# Mutations at the interface between a nanobody and inaD-like protein

The binder covers a largely nonpolar surface of inaD-like protein, formed by short stretches of strand and their neighboring loops, with a helix at the edge. It is a nanobody, numbered sequentially along its chain. All structures and binding outcomes here are computed; none has been measured.

Target sequence: MGPRTVEIIREPSDALGISIAGGKGSPLGDIPIFIAMIQASGVAARTQKLKVGDRIVSINGQPLDGLSHADVVNLLKNAYGRIILQVP

Starting binder sequence: QVQLVESGGGLVQAGGSLRLSCAASGSTFPFDLFGWYRQAPGKQRDFLAVIAIGGNTIYADSVKGRFTISRDNAKNTAYLQMNSLKVEDTAVYYCAALNIGGDERVYWGQGTQVTVSS

Computed backbone of the complex, before any changes:
């Protein structure tokens, strides 16, 4: 399967509703960044285009390769408006 | 007490197959993630595969096509089917389990030895 682009629209009052695993310094070690949980009440779930296990390779054009787990968590925490995820 | 117990390791000739099991006890709920890792002597622990509670999998490139991770949620057990084994697959194999959003503790098994002879 080739790369996918997933668009999420997040208003200031919305919860994104995803948790990730992987990245440098993660509890599971330095493994690929992937979606580990999707909360049904969050805006990510409403797209119906994401699932647990999907790898994320960029967020709004920012490549994730080489980033720490904490860096990616902060990118997602602070992302609002139009959020573009690249999923391979 | 949560415990992970690996089994199924042993001695096998190159080209052969083994199936590892990782039984989780002391928990009444299936783990969100199970993972398999290995560590050869003098090397760092390598990631092999992870499986989410819904069945999605991620594999290390080195084992894609030869190894298959699976799980039985009713038994809270993960498996690693290893085919076309090579001498370089010789290592201690470890199971890991994790619940996302909880205490974030990674539970590790004691490891099971896999030795592949030529």

Each step applies a set of mutations to the incumbent, the best design so far. Mutated residues always belong to the binder.

## Step 1: isoleucine 58 to leucine, isoleucine 100 to histidine, glutamate 104 to aspartate

Ile58 in CDR2 rests on target Phe34. In CDR3, Ile100 lies against target Ala36 and Met37, and Glu104 grazes target Pro27. The predicted result is much worse, and the starting design stays.

The variant cannot be placed reliably. A polar imidazole may suit the nonpolar alanine and methionine poorly, although any of the mutations could be responsible.

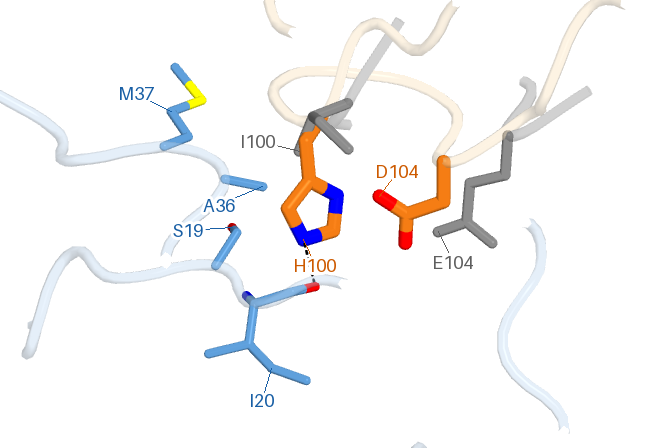
Isoleucine 100 to histidine and glutamate 104 to aspartate, with target Ala36 and Met37 (old side chains gray, new ones orange, target residues blue). Each close-up shows one of several predicted models, with close polar atoms joined by dashes; the discussion ignores those that don't recur across predictions.

## Step 2: isoleucine 100 to asparagine, glutamate 104 to aspartate

Ile100 again starts against target Ala36 and Met37, with Glu104 just reaching target Pro27. This is likely a far poorer binder than the incumbent.

Its placement is uncertain. Restoring Ile58 does not help, which casts suspicion on the polar residue at 100, the shorter acid at 104, or both.

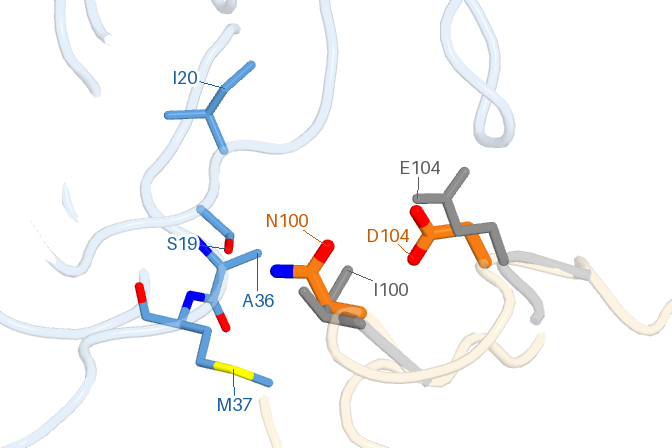
Isoleucine 100 to asparagine and glutamate 104 to aspartate, overlaid on the earlier pose, with target Ala36 and Met37.

## Step 3: aspartate 32 to phenylalanine, asparagine 56 to isoleucine

Asp32 in CDR1 brushes target Met37. Asn56 in CDR2 sits against target Val52 and hydrogen-bonds to its backbone. Calculations indicate that the pair disfavors complex formation, so it is dropped.

No dependable binding geometry emerges. Isoleucine cannot make the side-chain hydrogen bond, but that loss cannot be separated from the added bulk at 32.

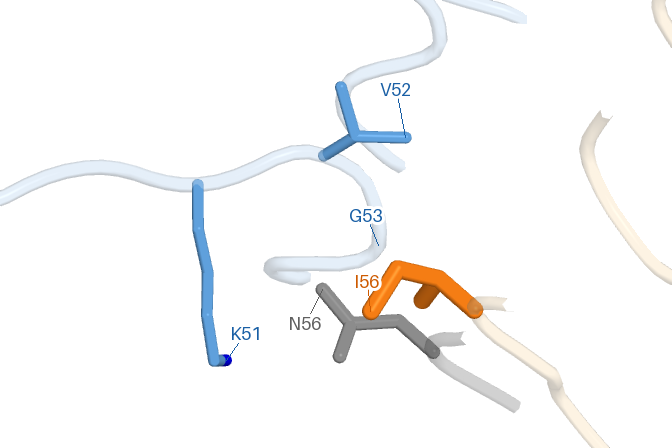
Asparagine 56 to isoleucine, with target Lys51, Val52 and Gly53.

## Step 4: aspartate 32 to tyrosine, isoleucine 58 to tyrosine, glutamate 104 to methionine

Ile58 contacts target Phe34, while Asp32 and Glu104 only skim target Met37 and Pro27, respectively. The variant should bind about as avidly as the incumbent, which is retained.

The binder shifts. Tyr32 hydrogen-bonds to the target backbone from Phe34 to Ala36 and also meets target Val52 and Gly53. Tyr58 lies on target Pro32 and Arg55, and Met104 grazes target Ala36. Binder Ala52 gains contact with target Gly53, Asn56 trades target Val52 for a hydrogen bond to the Gly53 backbone, and Ile100 leaves target Ala36. Gains and losses apparently cancel.

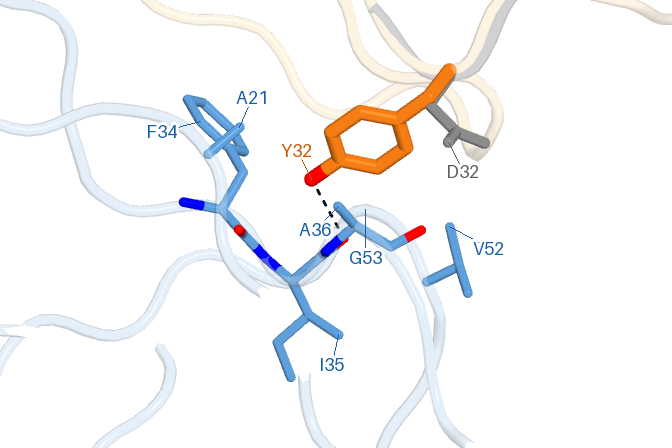
Aspartate 32 to tyrosine, with the old binder overlaid on the new pose and target Phe34, Ile35, Ala36, Val52 and Gly53.

## Step 5: isoleucine 58 to valine, valine 106 to alanine

Ile58 rests on target Phe34, and Val106 in CDR3 on target Pro27 and Leu28. In a word, the prediction is better, and this variant becomes the incumbent.

Val58 keeps target Phe34 and adds Gly53, Ala106 retains only target Pro27, and binder Leu33 gains target Ala36. Trimming both side chains while keeping them nonpolar may let the binder settle closer.

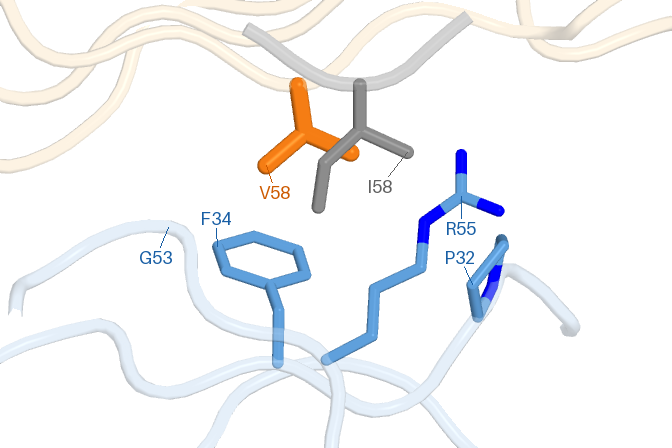
Isoleucine 58 to valine, with target Pro32, Phe34, Gly53 and Arg55.

## Step 6: valine 58 to threonine, isoleucine 100 to tyrosine

Val58 covers target Phe34 and Gly53, and Ile100 covers target Ala36 and Met37. The result is likely a much poorer binder and is set aside.

The model finds no convincing arrangement. Threonine puts a hydroxyl where a methyl was, and tyrosine may be too large for the site at 100.

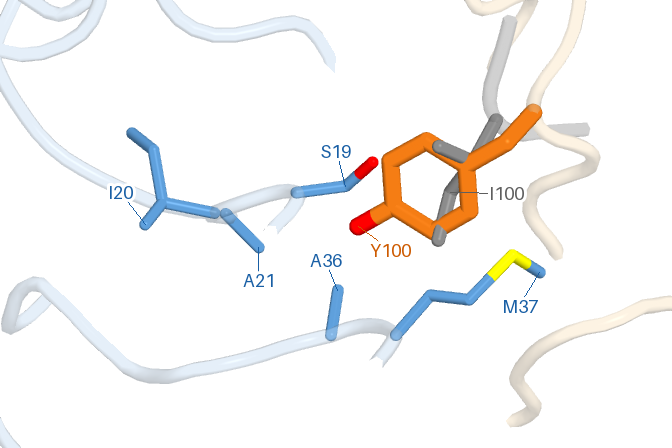
Isoleucine 100 to tyrosine, with target Ser19, Ala21, Ala36 and Met37.

## Step 7: valine 58 to glycine, leucine 98 to phenylalanine

Val58 contacts target Phe34 and Gly53, while Leu98 in CDR3 lies along target Pro27 and Leu28. Calculations indicate that these mutations strongly disfavor the complex, and neither is kept.

The binder's position is unresolved. Glycine removes the side chain that met target Phe34, and a rigid ring at 98 may crowd the target loop.

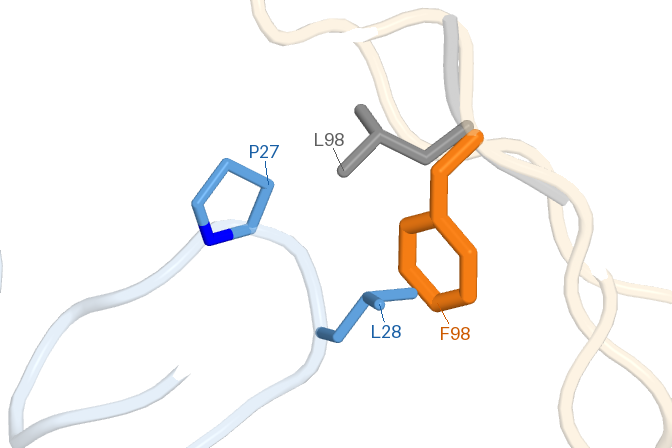
Leucine 98 to phenylalanine, overlaid on the earlier pose, with target Pro27 and Leu28.

## Step 8: asparagine 56 to glutamate, leucine 98 to glutamate

Asn56 touches target Val52 and hydrogen-bonds to its backbone, and Leu98 meets target Pro27 and Leu28. The variant should bind more avidly than the incumbent and replaces it.

Glu56 stays against target Val52 without the hydrogen bond, which is evidently dispensable here. Glu98 keeps both of leucine's partners, perhaps through its methylene groups. No salt bridge appears, and the contacts do not explain the gain.

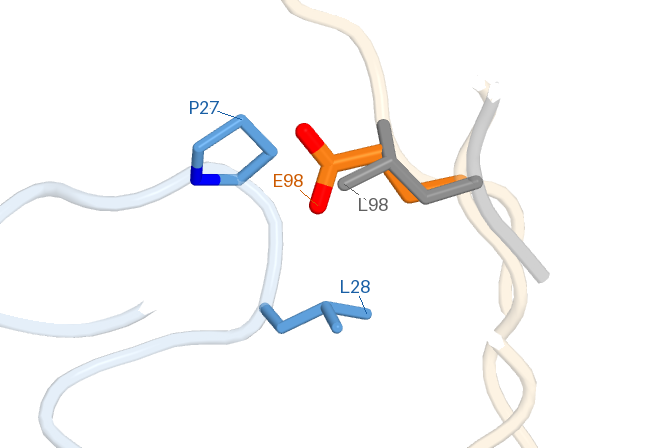
Leucine 98 to glutamate, with target Pro27 and Leu28.

## Step 9: aspartate 32 to histidine, isoleucine 100 to valine

Asp32 grazes target Met37, while Ile100 is seated on both Ala36 and Met37 of the target. The computed verdict is worse, leaving the incumbent in place.

His32 makes the same marginal contact as aspartate. Val100 holds target Ala36 but loses Met37, suggesting that isoleucine's extra carbon is needed to span the two.

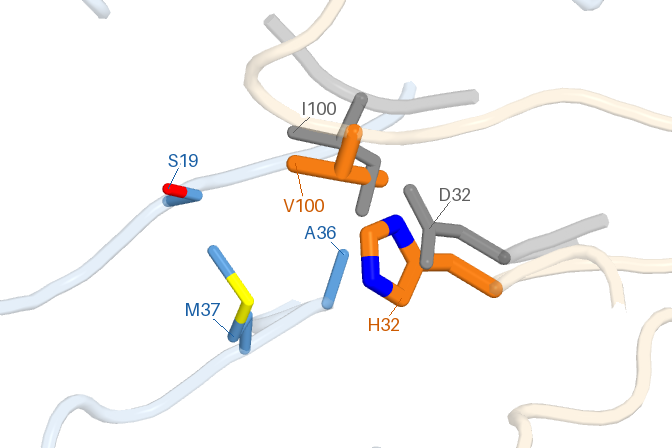
Isoleucine 100 to valine and aspartate 32 to histidine, with target Ala36 and Met37.

## Step 10: isoleucine 53 to leucine, threonine 57 to alanine, arginine 105 to lysine

Ile53 and Thr57 in CDR2 have no persistent target contact, and Arg105 in CDR3 only brushes target Pro27. This is likely a better binder, and it becomes the incumbent.

Leu53 and Ala57 still lack steady partners, and Lys105 remains marginal. An effect on loop conformation is possible, but the contacts offer no explanation.

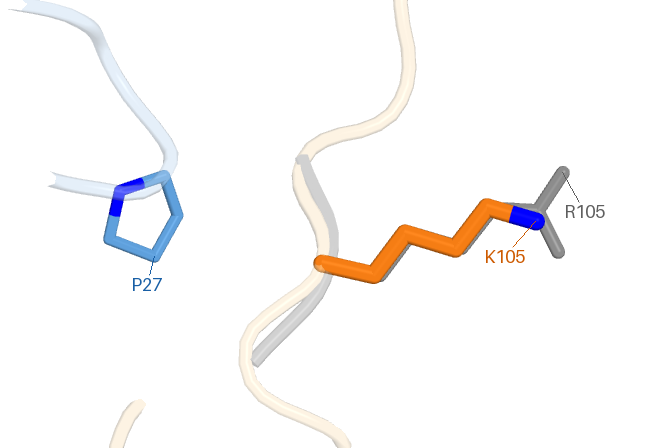
Arginine 105 to lysine, with target Pro27.

## Step 11: aspartate 32 to leucine, isoleucine 100 to valine

Asp32 skims target Met37, and Ile100 bridges target Ala36 and Met37. Calculations indicate that the pair strongly disfavors complex formation, so it is discarded.

Leu32 only grazes those two target residues, and Val100 retains just a faint contact with Met37. As in step 9, valine seems too short, and the new residue at 32 does not compensate.

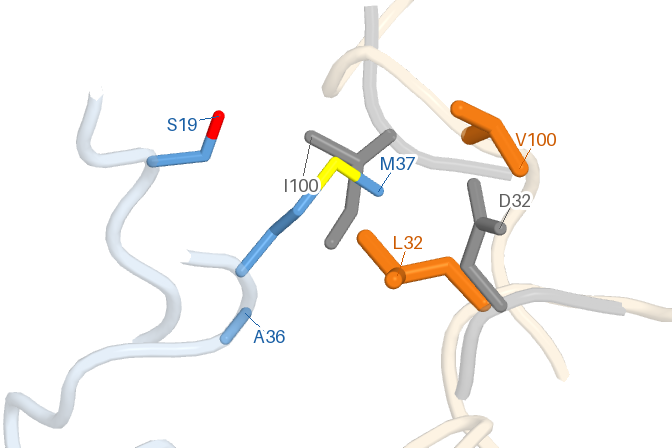
Isoleucine 100 to valine and aspartate 32 to leucine, with target Ala36 and Met37.

## Step 12: leucine 33 to asparagine, glutamate 104 to methionine

Leu33 in CDR1 sits among target Leu28, Phe34 and Ala36, while Glu104 brushes target Pro27 and His69. The variant should bind far less avidly than the incumbent.

It has no trustworthy placement. Burying an amide among nonpolar residues is the likelier cause, since Met104 also occurs in the neutral variant of step 4.

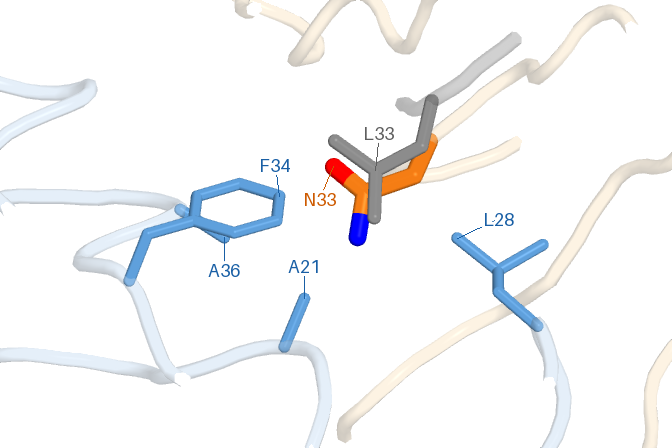
Leucine 33 to asparagine, with target Leu28, Phe34 and Ala36.

## Step 13: valine 58 to asparagine, glutamate 98 to methionine, glutamate 104 to methionine

Val58 rests on target Phe34 and Gly53, Glu98 rests on target Pro27 and Leu28, and Glu104 grazes target Pro27 and His69. The prediction is much worse, and the incumbent stands.

Both methionines preserve the earlier contacts. Asn58 leaves target Phe34, lies against target Arg55, and hydrogen-bonds to it and to the target Gly53 backbone. These bonds may not repay the lost nonpolar contact, though removing two negative charges could also matter.

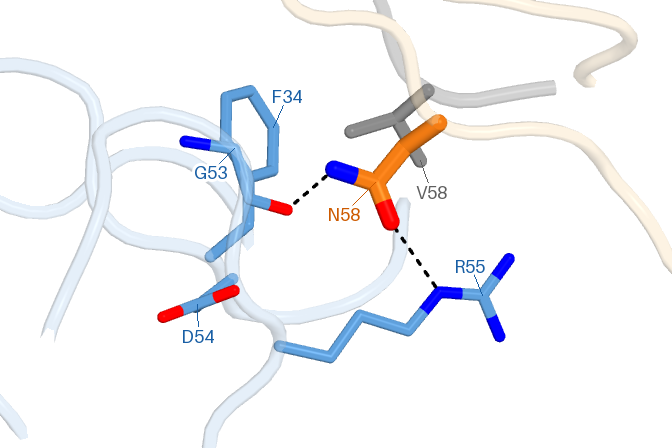
Valine 58 to asparagine, with target Phe34, Gly53 and Arg55.

## Step 14: glutamate 98 to isoleucine, isoleucine 100 to serine

Glu98 contacts target Pro27 and Leu28, and Ile100 contacts target Ala36 and Met37. The outcome is likely a far poorer binder, which is not retained.

Ile98 keeps the same partners, but Ser100 merely skims target Ser19, Ile20, Ala21 and Ala36. Binder Glu104 gains a hydrogen bond to target His69, and binder Trp108 meets target Leu28 as Leu33 loses it. These additions seem unable to offset the underfilled site at 100.

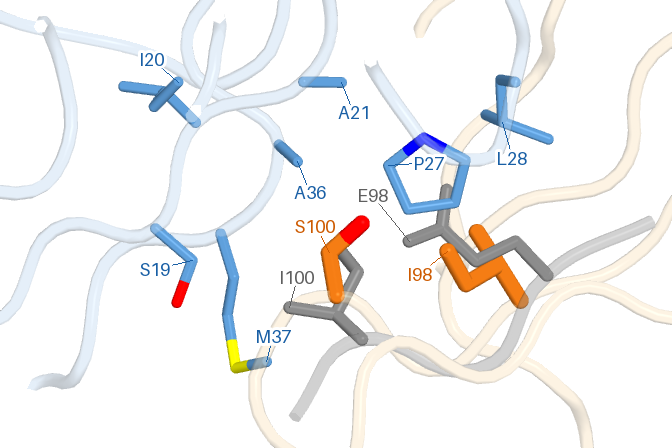
Isoleucine 100 to serine and glutamate 98 to isoleucine, with target Pro27, Leu28, Ala36 and Met37.

## Step 15: valine 58 to threonine, glutamate 104 to aspartate

Val58 lies on target Phe34 and Gly53, and Glu104 just reaches target Pro27 and His69. Calculations indicate that the complex is strongly disfavored, and the incumbent remains.

Thr58 only grazes target Phe34, Gly53 and Arg55, while Asp104 loses target His69. Threonine nearly matches valine in shape, so its polarity is a plausible cause, alongside the shortened acid.

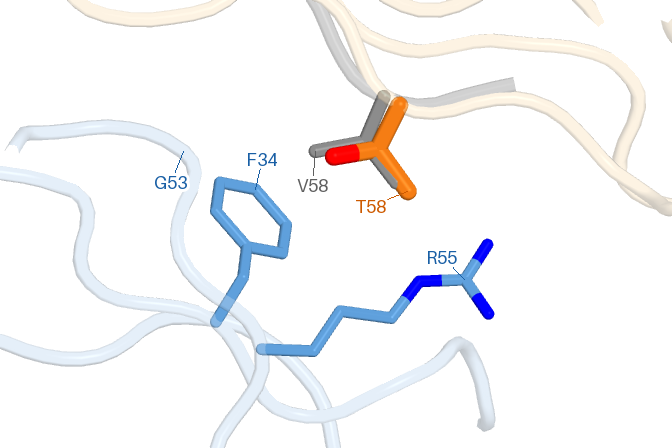
Valine 58 to threonine, with target Phe34, Gly53 and Arg55.

## Step 16: valine 58 to serine, alanine 96 to proline

Val58 meets target Phe34 and Gly53, and Ala96, at the base of CDR3, brushes target Leu28. The variant should bind much less avidly and is dropped.

No reliable complex is modeled. Serine offers little nonpolar surface, and proline may distort the backbone leading into CDR3.

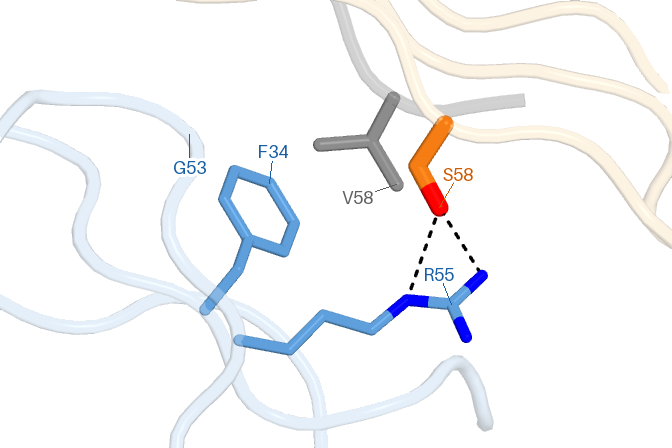
Valine 58 to serine, with target Phe34, Gly53 and Arg55.

## Step 17: valine 50 to isoleucine, isoleucine 100 to threonine, alanine 106 to leucine

Val50 in CDR2 touches target Phe34, Ile100 touches target Ala36 and Met37, and Ala106 touches target Pro27. The computed result is far worse, so none is carried forward.

The binding geometry is uncertain. Threonine is smaller and more polar than isoleucine, and the larger residues at 50 and 106 may add crowding.

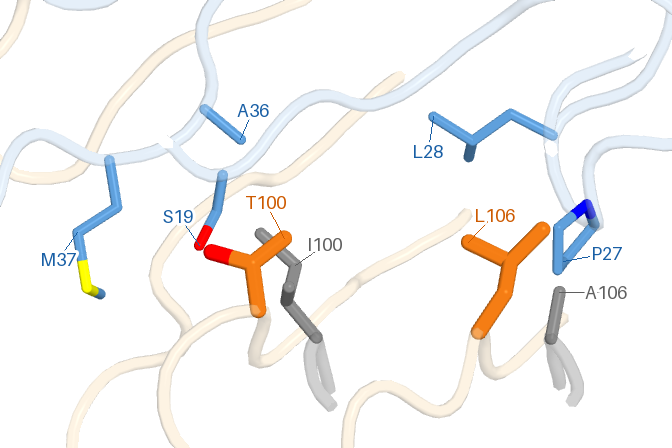
Alanine 106 to leucine and isoleucine 100 to threonine, with target Pro27, Leu28, Ala36 and Met37.

## Step 18: alanine 52 to glutamate, isoleucine 100 to serine

Binder Ala52 in CDR2 grazes target Ala36 and Val52, while Ile100 sits on target Ala36 and Met37. This is likely a much poorer binder than the incumbent.

It cannot be positioned with confidence. Ser100 accompanies a large loss here as in step 14, and a charge beside nonpolar residues may compound it.

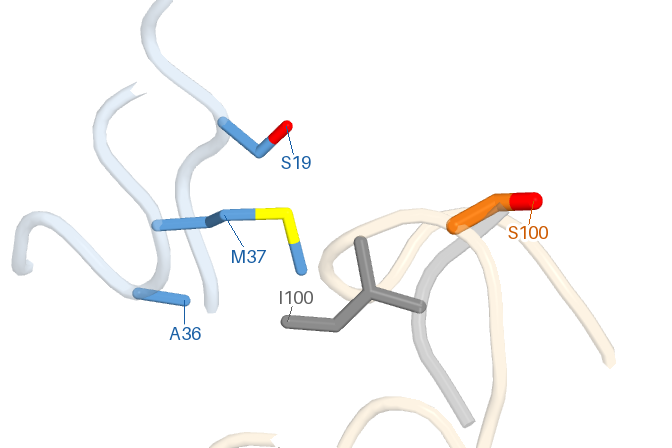
Isoleucine 100 to serine, with target Ser19, Ala36 and Met37.

## Step 19: alanine 96 to isoleucine, glutamate 98 to proline

Ala96 skims target Leu28, and Glu98 lies against target Pro27 and Leu28. Calculations indicate that the pair strongly disfavors complex formation, and it is not adopted.

The placement is unreliable. Added bulk at 96 or a constrained backbone at 98 could reshape CDR3 where it meets the target loop.

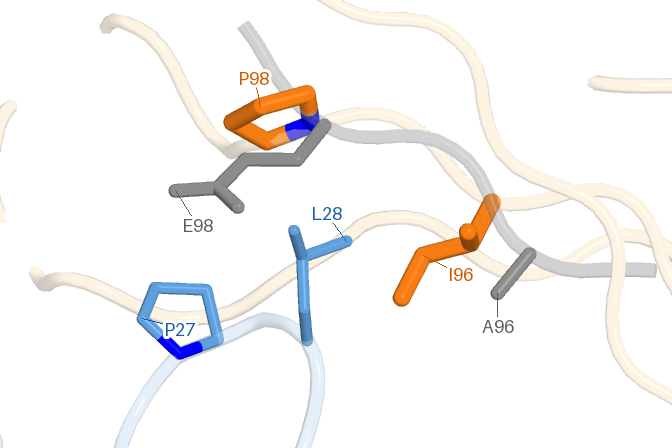
Glutamate 98 to proline and alanine 96 to isoleucine, with target Pro27 and Leu28.

## The final design

The best design is the incumbent from step 10, which also carries the mutations of steps 5 and 8. It is predicted to bind far better than the start, with a confidently modeled interface.

Final binder sequence: QVQLVESGGGLVQAGGSLRLSCAASGSTFPFDLFGWYRQAPGKQRDFLAVIALGGEAVYADSVKGRFTISRDNAKNTAYLQMNSLKVEDTAVYYCAAENIGGDEKAYWGQGTQVTVSS

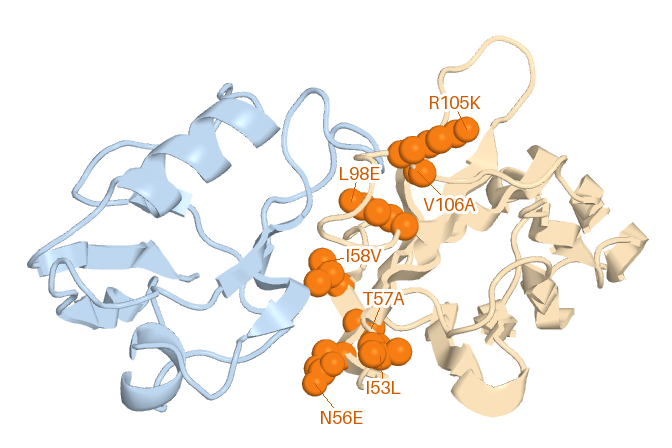
The final complex, with the target pale blue, the binder pale orange and side chains that differ from the start as orange spheres.

## What the predictions favor against this target

Mutations always come in groups, so preferences at single positions are inferences. The predictions favor compact aliphatic side chains around target Phe34, supplied by binder Leu33, Val50 and Val58. Isoleucine at 100 spans target Ala36 and Met37, and every variant replacing it is predicted to bind less well.

The target loop bearing Pro27 and Leu28 accepts glutamate or leucine at binder position 98, and the best design has glutamate there and a small alanine at 106. Glu56 contacts target Val52 without needing a hydrogen bond. Two framework residues, never varied, complete the interface: Tyr37 hydrogen-bonds to the backbone of target Leu28, and Phe47 lies on target Ile31 and Pro32.

The predictions argue against polar residues at 33, 58 and 100, against glycine at 58, and, more tentatively, against proline at 96 or 98 and aspartate at 104. Overall, they favor preserving a close nonpolar fit over exchanging it for new hydrogen bonds.